Client: A tryptophan on one of the target's strands lies against both helices of my 68-residue minibinder. The target is a Dcp1-like decapping protein from Fungi incertae sedis.

Target sequence: MNADARVALNLRVLKRHDKCIRRIVDSTSFAVVYTFSRETKEWTKAGVEGTLFLVERSVSPLYGFFIMNRLGLENFSASLNRSMEIILTPEFVIYQNDTGKVYGLWAYEATDRERIGNMLIE

Starting binder: NYSRFSKKTLEFMLSFLRFVLKDFQRILEEAEKNGGNPSDIEKYQRIIKEVEQAMQEVQDAIKEAEQQ

This is the structural model for those sequences.
Amino acid sequence: MNADARVALNLRVLKRHDKCIRRIVDSTSFAVVYTFSRETKEWTKAGVEGTLFLVERSVSPLYGFFIMNRLGLENFSASLNRSMEIILTPEFVIYQNDTGKVYGLWAYEATDRERIGNMLIE
Amino acid sequence: NYSRFSKKTLEFMLSFLRFVLKDFQRILEEAEKNGGNPSDIEKYQRIIKEVEQAMQEVQDAIKEAEQQ
């Protein structure tokens, strides 16, 4: 399957989950998601790992990411906005979403983490 | 450069990295026991080394913050 056909297929799948997704800005081969419980003060696996897509939307929030979860039925999505607290390093990302939940991301390719941070700086 | 983060933030980062390390060590151990694909085992070993390196850098930054 050529790259254009794969992008079109992935975009169609992503639009079923969020019809406002206009295009795939970038993708990474593999990412693992962890979550932090403020109640227990422990990290746990979120049960989400797979291809991460950085996406552009037609309405605010204009940018976000989506993980096609290969472990189960539930996919993962997050919107990028200026109110997010974010820790960005070359190896990992820790962020707090708009409901106060804290997530950690470990991506297999270090350069993918830099691109995520650049989206948040904009 | 980890030195831009507060000690409290660095300690939180370290707690995350410790958990990631534990997770991949378990994954590697299971792969070795079950005769897993050598390519996957090499990948897990590389990730573990990357996590250990990140942990060391965070720990060094914590020590710098403590020494003033």
């Amino acid at each position: 399957m050529n790259a254009d056909a794969r992008v079109a297929l992935n975009l169609r799948v992503l639009k079923r989950h969020d019809k406002c997704i206009r295009r795939i800005v970038d993708s990474t081969s593999f990412a693992v998601v962890y979550t932090f419980s403020r109640e227990t003060k422990e990290w746990t696996k979120a049960g989400v790992e797979g291809t991460l897509f950085l996406v552009e939307r037609s309405v605010s929030p204009l940018y976000g990411f989506f993980i096609m979860n290969r472990l189960g039925l539930e996919n993962f999505s997050a919107s990028l906005n200026r109110s997010m607290e974010i820790i960005l390093t070359p190896e990992f990302v820790i962020y707090q979403n708009d409901t106060g939940k804290v997530y950690g991301l470990w991506a297999y390719e270090a350069t993918d983490r830099e691109r995520i941070g650049n989206m948040l700086i904009e | 450069n980890y030195s831009r983060f507060s000690k409290k933030t660095l300690e939180f980062m370290l707690s995350f990295l410790r958990f990631v390390l534990k997770d991949f060590q378990r994954i590697l151990e299971e792969a070795e026991k079950n005769g897993g694909n050598p390519s996957d085992i090499e990948k897990y070993q590389r990730i573990i080394k990357e996590v250990e390196q990140a942990m060391q850098e965070v720990q060094d930054a914590i020590k710098e913050a403590e020494q003033q």

Consultant: That is target W106, part of an aromatic surface with Y34, W43 and F92. All structures here, and all judgments of whether binding rises, falls or holds, are computed rather than measured.

Client: Take F16→V, K43→V and A54→L together. On the binder's first helix, F16 sits among target Y34, W43, F92, I94, G104 and L105. On its second, K43 touches target Y108 and A54 touches target E91. What happens to binding?

Consultant: Decline, predicted to be large. No reliable bound structure emerges. Shrinking F16 is a plausible cause, but this design cannot separate the changes. The start remains our working design.

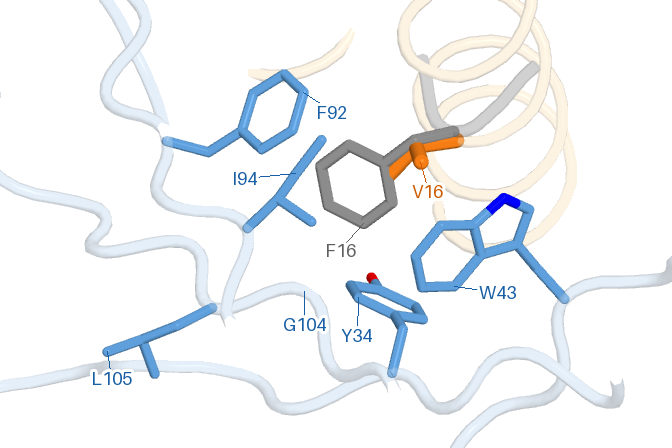
Binder F16→V, with the old side chain gray, the new one orange and target residues, including Y34, W43 and F92, blue. Throughout, dashed lines are the polar contacts of just the one model drawn; the description keeps to bonds found in a majority of the models.

Client: Binder E50, on the second helix, rests against target W106. What's the verdict on E50→M?

Consultant: Favorable, with stronger predicted binding. Methionine keeps target W106 and adds A110, while binder F24 gains target F30. A nonpolar chain probably suits this patch better than a carboxylate. E50→M joins the working design.

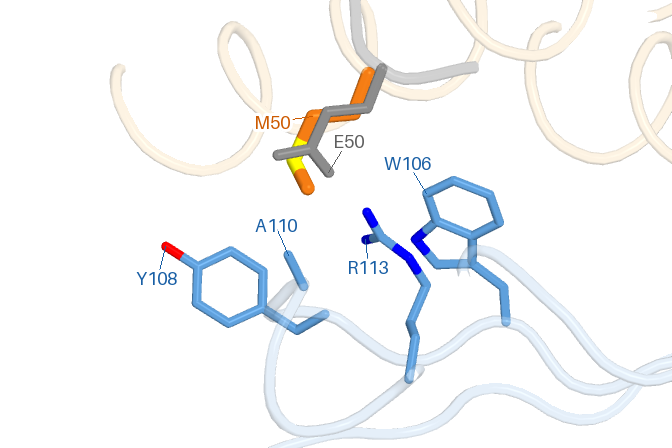
Binder E50→M beside target W106, Y108, A110 and R113.

Client: Does F16→K, in that pocket around target Y34, W43 and F92, outperform the working design?

Consultant: No, it is predicted to underperform badly, with no dependable placement on the target. Burying a charge among hydrophobic residues is probably too costly.

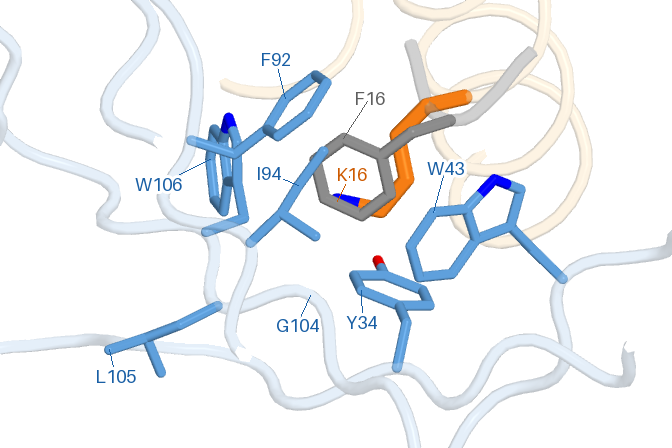
Binder F16→K among target Y34, W43, F92 and I94.

Client: How would binding shift with F16→W in the same pocket?

Consultant: It is expected to weaken sharply. Tryptophan retains phenylalanine's partners and also reaches target W106, which binder L17 loses. The larger ring may crowd the pocket and disturb its neighbors.

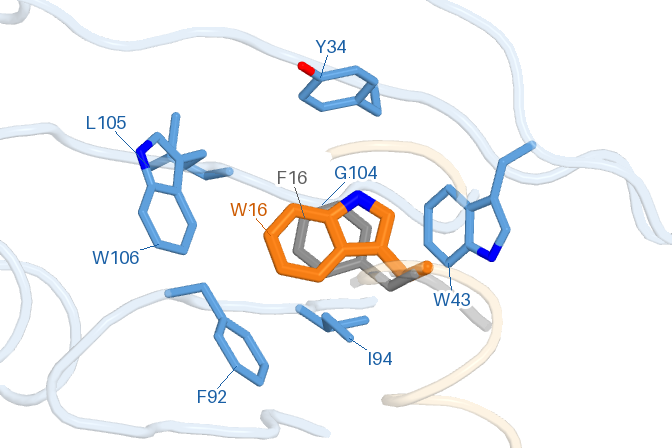
Binder F16→W among target Y34, W43, F92 and W106.

Client: Binder I27, on the first helix, only grazes target K45. Would you expect I27→R to help?

Consultant: Yes, the prediction is that it helps. Arginine forms a salt bridge with E49 in a target loop, apparently outweighing its closeness to the positive K45. Binder F24 also gains target V32, and binder I47 gains target F30. I27→R is carried forward.

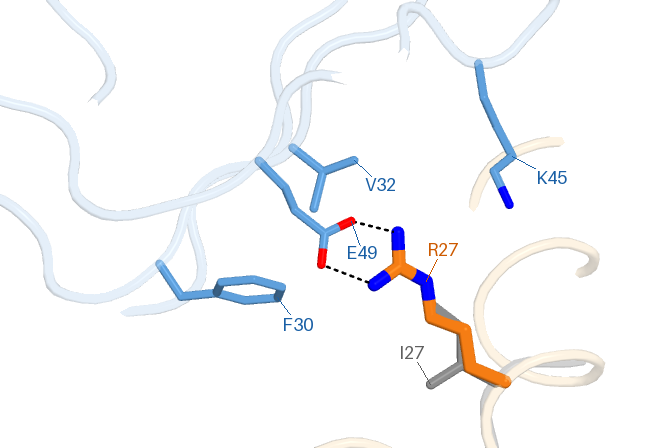
Binder I27→R near target F30, V32, K45 and E49.

Client: Binder I47, on the second helix, lies against target F30, W106 and Y108. What is the consequence of I47→V?

Consultant: None, as far as predicted binding goes. Valine loses target F30 but holds W106 and Y108, which may be enough. The working design keeps isoleucine.

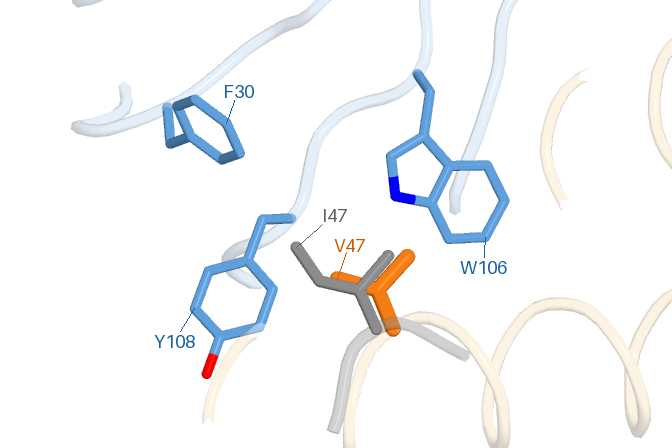
Binder I47→V against target F30, W106 and Y108.

Client: What's the verdict on F12→G, L17→R and V51→A together? On the first helix, F12 contacts target F36, W43, I94 and V102, and L17 contacts target F92 and W106. V51, on the second, also meets W106.

Consultant: Unfavorable, with far weaker modelled binding. Glycine and alanine make no lasting contact, and the binder's N-terminal region loses contacts too. Arginine keeps target F92 and pairs with E91, but that salt bridge probably cannot replace the lost hydrophobic packing. No single change can be blamed.

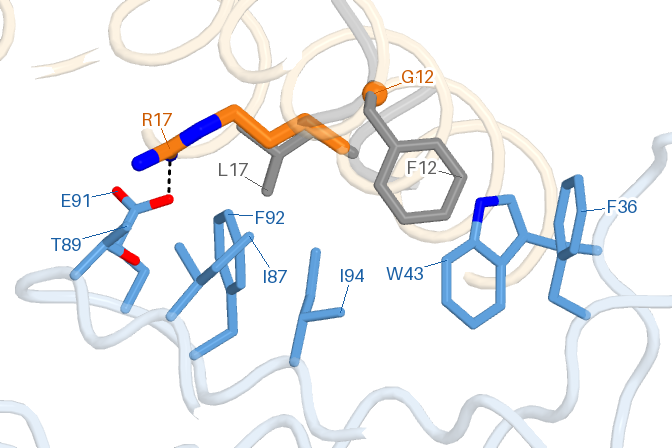
Binder L17→R and F12→G with target F36, W43, E91 and F92.

Client: Does L17→P alone, replacing the leucine against target F92 and W106, beat the working design?

Consultant: No, it is predicted to underperform. Proline keeps only target F92, and nearby contacts rearrange. Lacking a backbone amide hydrogen, it probably distorts the first helix.

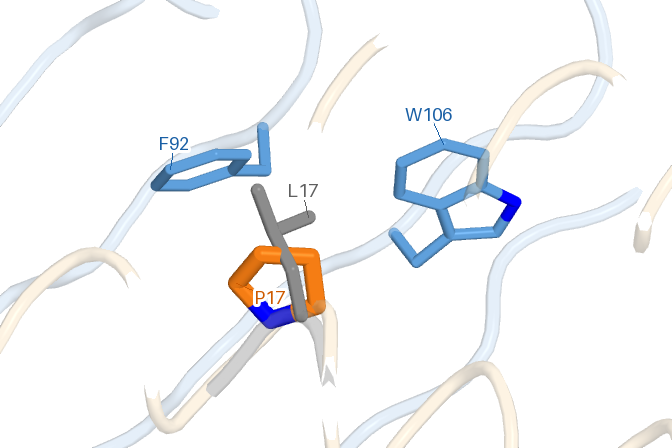
Binder L17→P beside target F92 and W106.

Client: How would binding shift with F12→Y, where the ring nestles among target F36, W43, I94 and V102?

Consultant: It weakens in the prediction. Tyrosine holds target F36 and W43 but loses I94 and V102. Its hydroxyl may be unwelcome at the aliphatic end of the pocket.

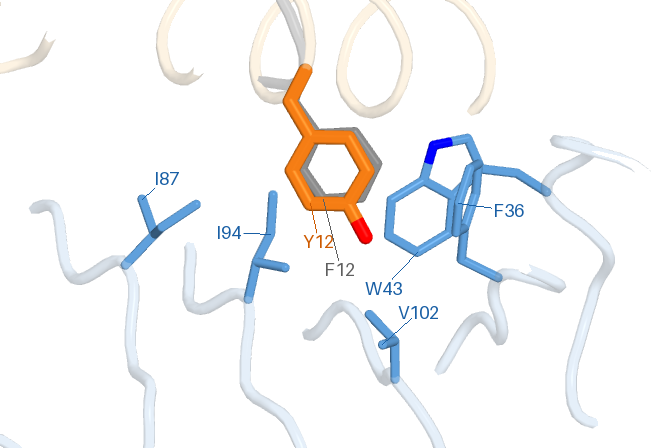
Binder F12→Y with target F36, W43, I94 and V102.

Client: Would F16→N help, replacing the ring between target Y34, W43 and F92?

Consultant: No, it is expected to hinder engagement severely. Asparagine touches only target W43 and I94, and is probably too small and polar to fill this space.

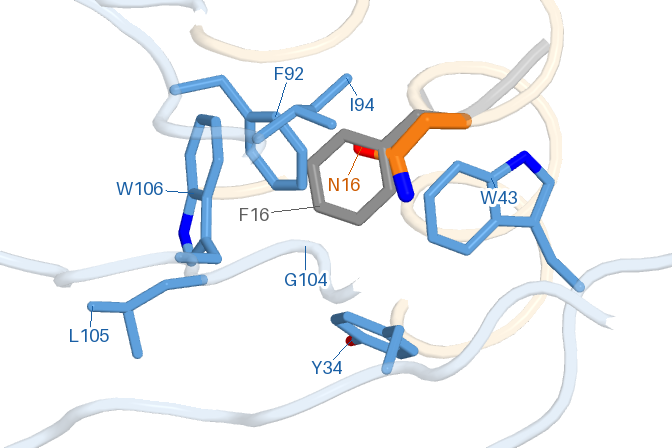
Binder F16→N among target Y34, W43, F92 and I94.

Client: Binder F19, on the first helix, covers target Y34, W43, T44 and K45. Can you sum up F19→W?

Consultant: Decline, by the prediction. Tryptophan loses target K45 and keeps the rest. The bulkier ring may fit awkwardly, though the contacts explain little.

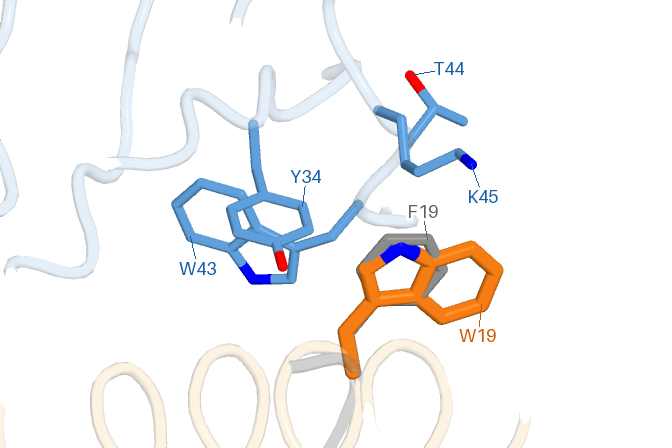
Binder F19→W beside target Y34, W43, T44 and K45.

Client: Binder F24, also on the first helix, currently leans on target F30 and V32. What's the verdict on F24→K?

Consultant: Unfavorable, with much weaker computed binding. Lysine merely brushes target V32, Y34 and W106, and binder I47 loses target F30. The ring probably supports a hydrophobic cluster involving both binder helices.

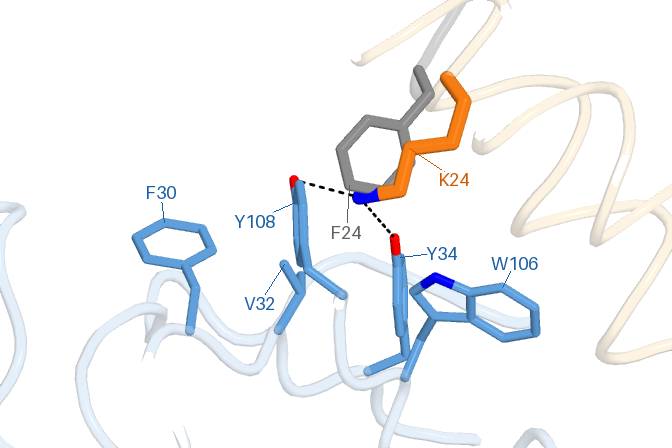
Binder F24→K near target F30, V32, Y34 and W106.

Client: Binder K43 touches target Y108 and sits near the similarly charged target R70. Does K43→L outperform the working design?

Consultant: No, they are predicted to perform alike. Leucine keeps target Y108 and removes the like-charge pairing, so that repulsion seems to cost little. Lysine stays.

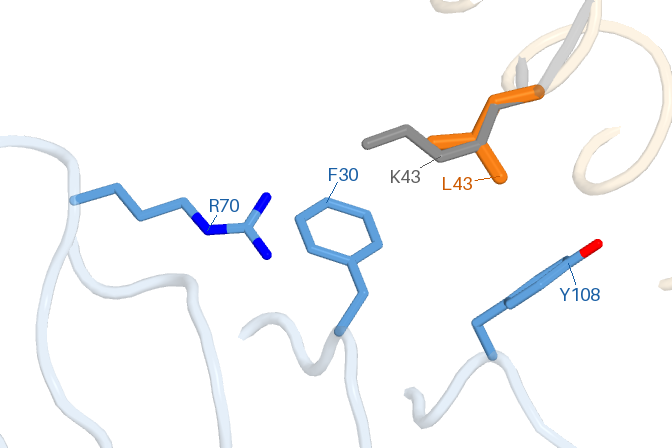
Binder K43→L near target F30, R70 and Y108.

Client: How would binding shift with F5→V, F19→E and I47→L? F5, in the binder's opening loop, touches target I87. F19 covers target Y34, W43, T44 and K45, and I47 meets target F30, W106 and Y108.

Consultant: It is predicted to strengthen. Valine has no stable contact, glutamate keeps only target Y34 and W43, and leucine retains isoleucine's partners. Binder K43 gains target F30, but other contacts disappear, so the gain has no clear explanation. Leucine may fit better, or glutamate may suit the nearby target K45, although no salt bridge appears. All three changes enter the working design, with no way to divide the credit.

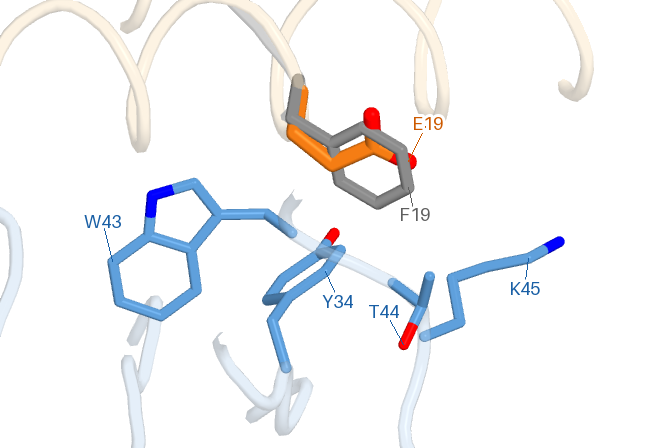
Binder F19→E beside target Y34, W43, T44 and K45.

Client: Would you expect S15→N, F24→L and R46→K to help? On the first helix, S15 hydrogen-bonds to target W43, and F24 now contacts target F30 and W106. On the second, R46 hydrogen-bonds to target Y108.

Consultant: No, modelled engagement suffers greatly. Asparagine rests on target W43 and bonds to the backbone of target K41, leucine shifts to target Y108, and lysine has no steady partner. Binder positions 24, 43 and 47 all lose target F30. Removing the F24 ring may be responsible, as F24→K suggests, but the other changes could contribute.

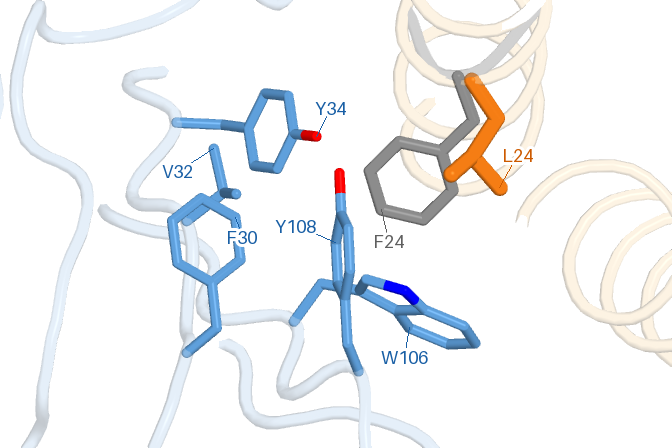
Binder F24→L near target F30, W106 and Y108.

Client: Binder D23, on the first helix, hydrogen-bonds to target Y34 and forms a salt bridge with target K45. What is your a verdict on D23→Y?

Consultant: Decline, and a steep one in the prediction. No trustworthy complex emerges. Tyrosine gives up the charge and is probably too bulky to reproduce aspartate's close polar fit.

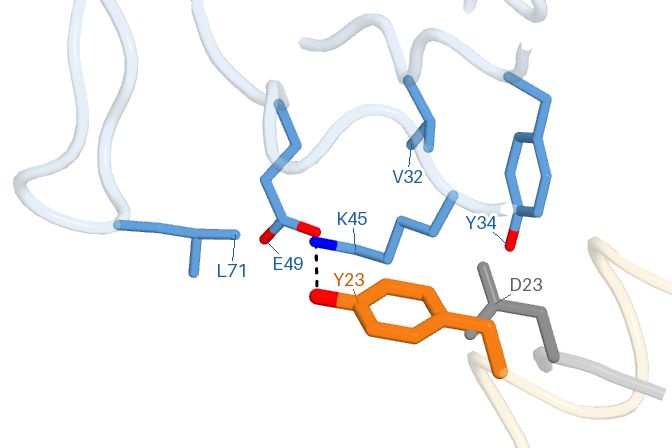
Binder D23→Y near target V32, Y34, K45 and E49.

Client: Binder M50 now rests on target W106. What's the verdict on M50→D?

Consultant: Unfavorable, with far weaker predicted binding. Aspartate still touches target W106 and even forms a salt bridge with R113 on a target helix, but binder F24 and L47 lose target F30. The charge pair probably fails to repay the cost of stripping water from a carboxylate and disturbing the packing.

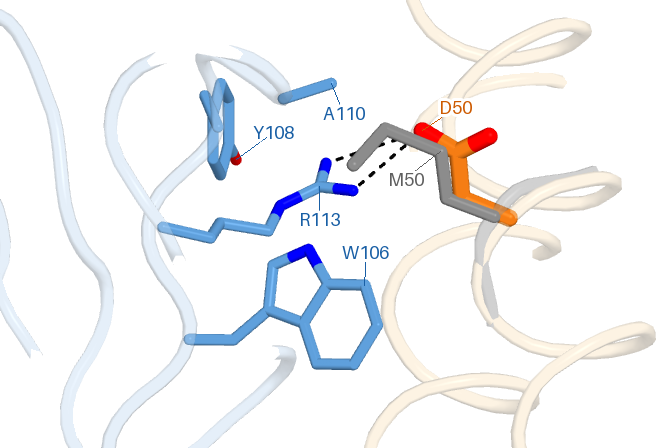
Binder M50→D beside target W106, Y108, A110 and R113.

Client: Does combining F12→L, M13→A and M50→E outperform the working design? F12 now contacts target F36, W43 and V102, its helix neighbor M13 contacts target I87 and F92, and M50 meets target W106.

Consultant: No, it is expected to underperform. Leucine trades target V102 for I86, alanine keeps only target F92, and glutamate leaves target W106 for a salt bridge with R113. Packing against target F30 is lost again. This fits the earlier preference for methionine at binder position 50, though the smaller side chains at 12 and 13 may also matter.

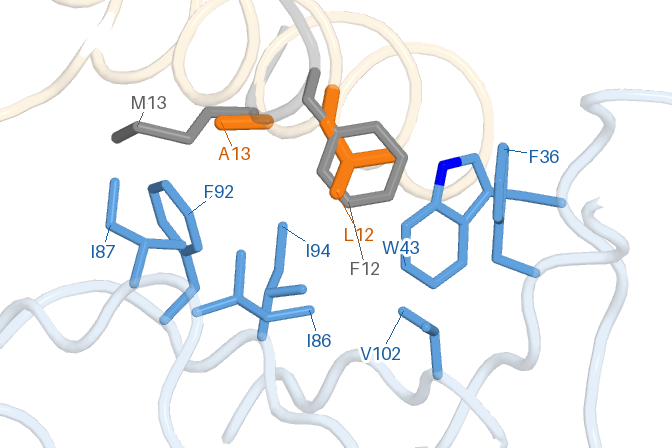
Binder F12→L and M13→A with target F36, W43, I87 and F92.

Client: Which design comes out best overall?

Consultant: The one carrying F5→V, F19→E, I27→R, I47→L and E50→M. Its predicted binding is far better than the start's, and its interface is modelled with confidence.

Its sequence is: NYSRVSKKTLEFMLSFLREVLKDFQRRLEEAEKNGGNPSDIEKYQRLIKMVEQAMQEVQDAIKEAEQQ

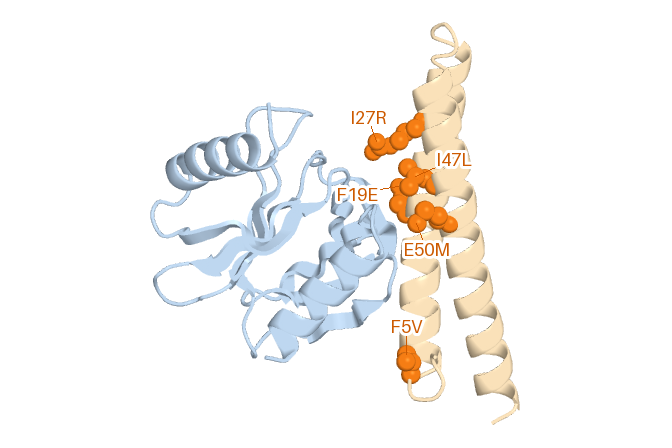
The whole final complex, with the target pale blue, the binder pale orange and side chains that differ from the start as orange spheres.

Client: So what does this target want from a binder?

Consultant: The predictions favor a helix that lays phenylalanines across the target's aromatic surface. Binder F16, in the pocket around target Y34, W43 and F92, is the clearest case, since larger, polar and charged replacements all fare much worse. They also favor binder F12 against target F36 and W43, and binder F24 against target F30 and W106.

From the second helix, they favor nonpolar side chains around target W106, with methionine at binder position 50 and an aliphatic residue at 47. Charge suits particular places: binder D23 facing target Y34 and K45, and binder R27 facing target E49. Binder position 43 accepts lysine or leucine, and positions 5 and 19 can do without their rings, at least alongside L47.

In the binder, the predictions argue against tyrosine at 12 or 23, proline at 17, tryptophan at 16 or 19, and lysine at 16 or 24. They also disfavor an acid at 50, even when it forms a salt bridge.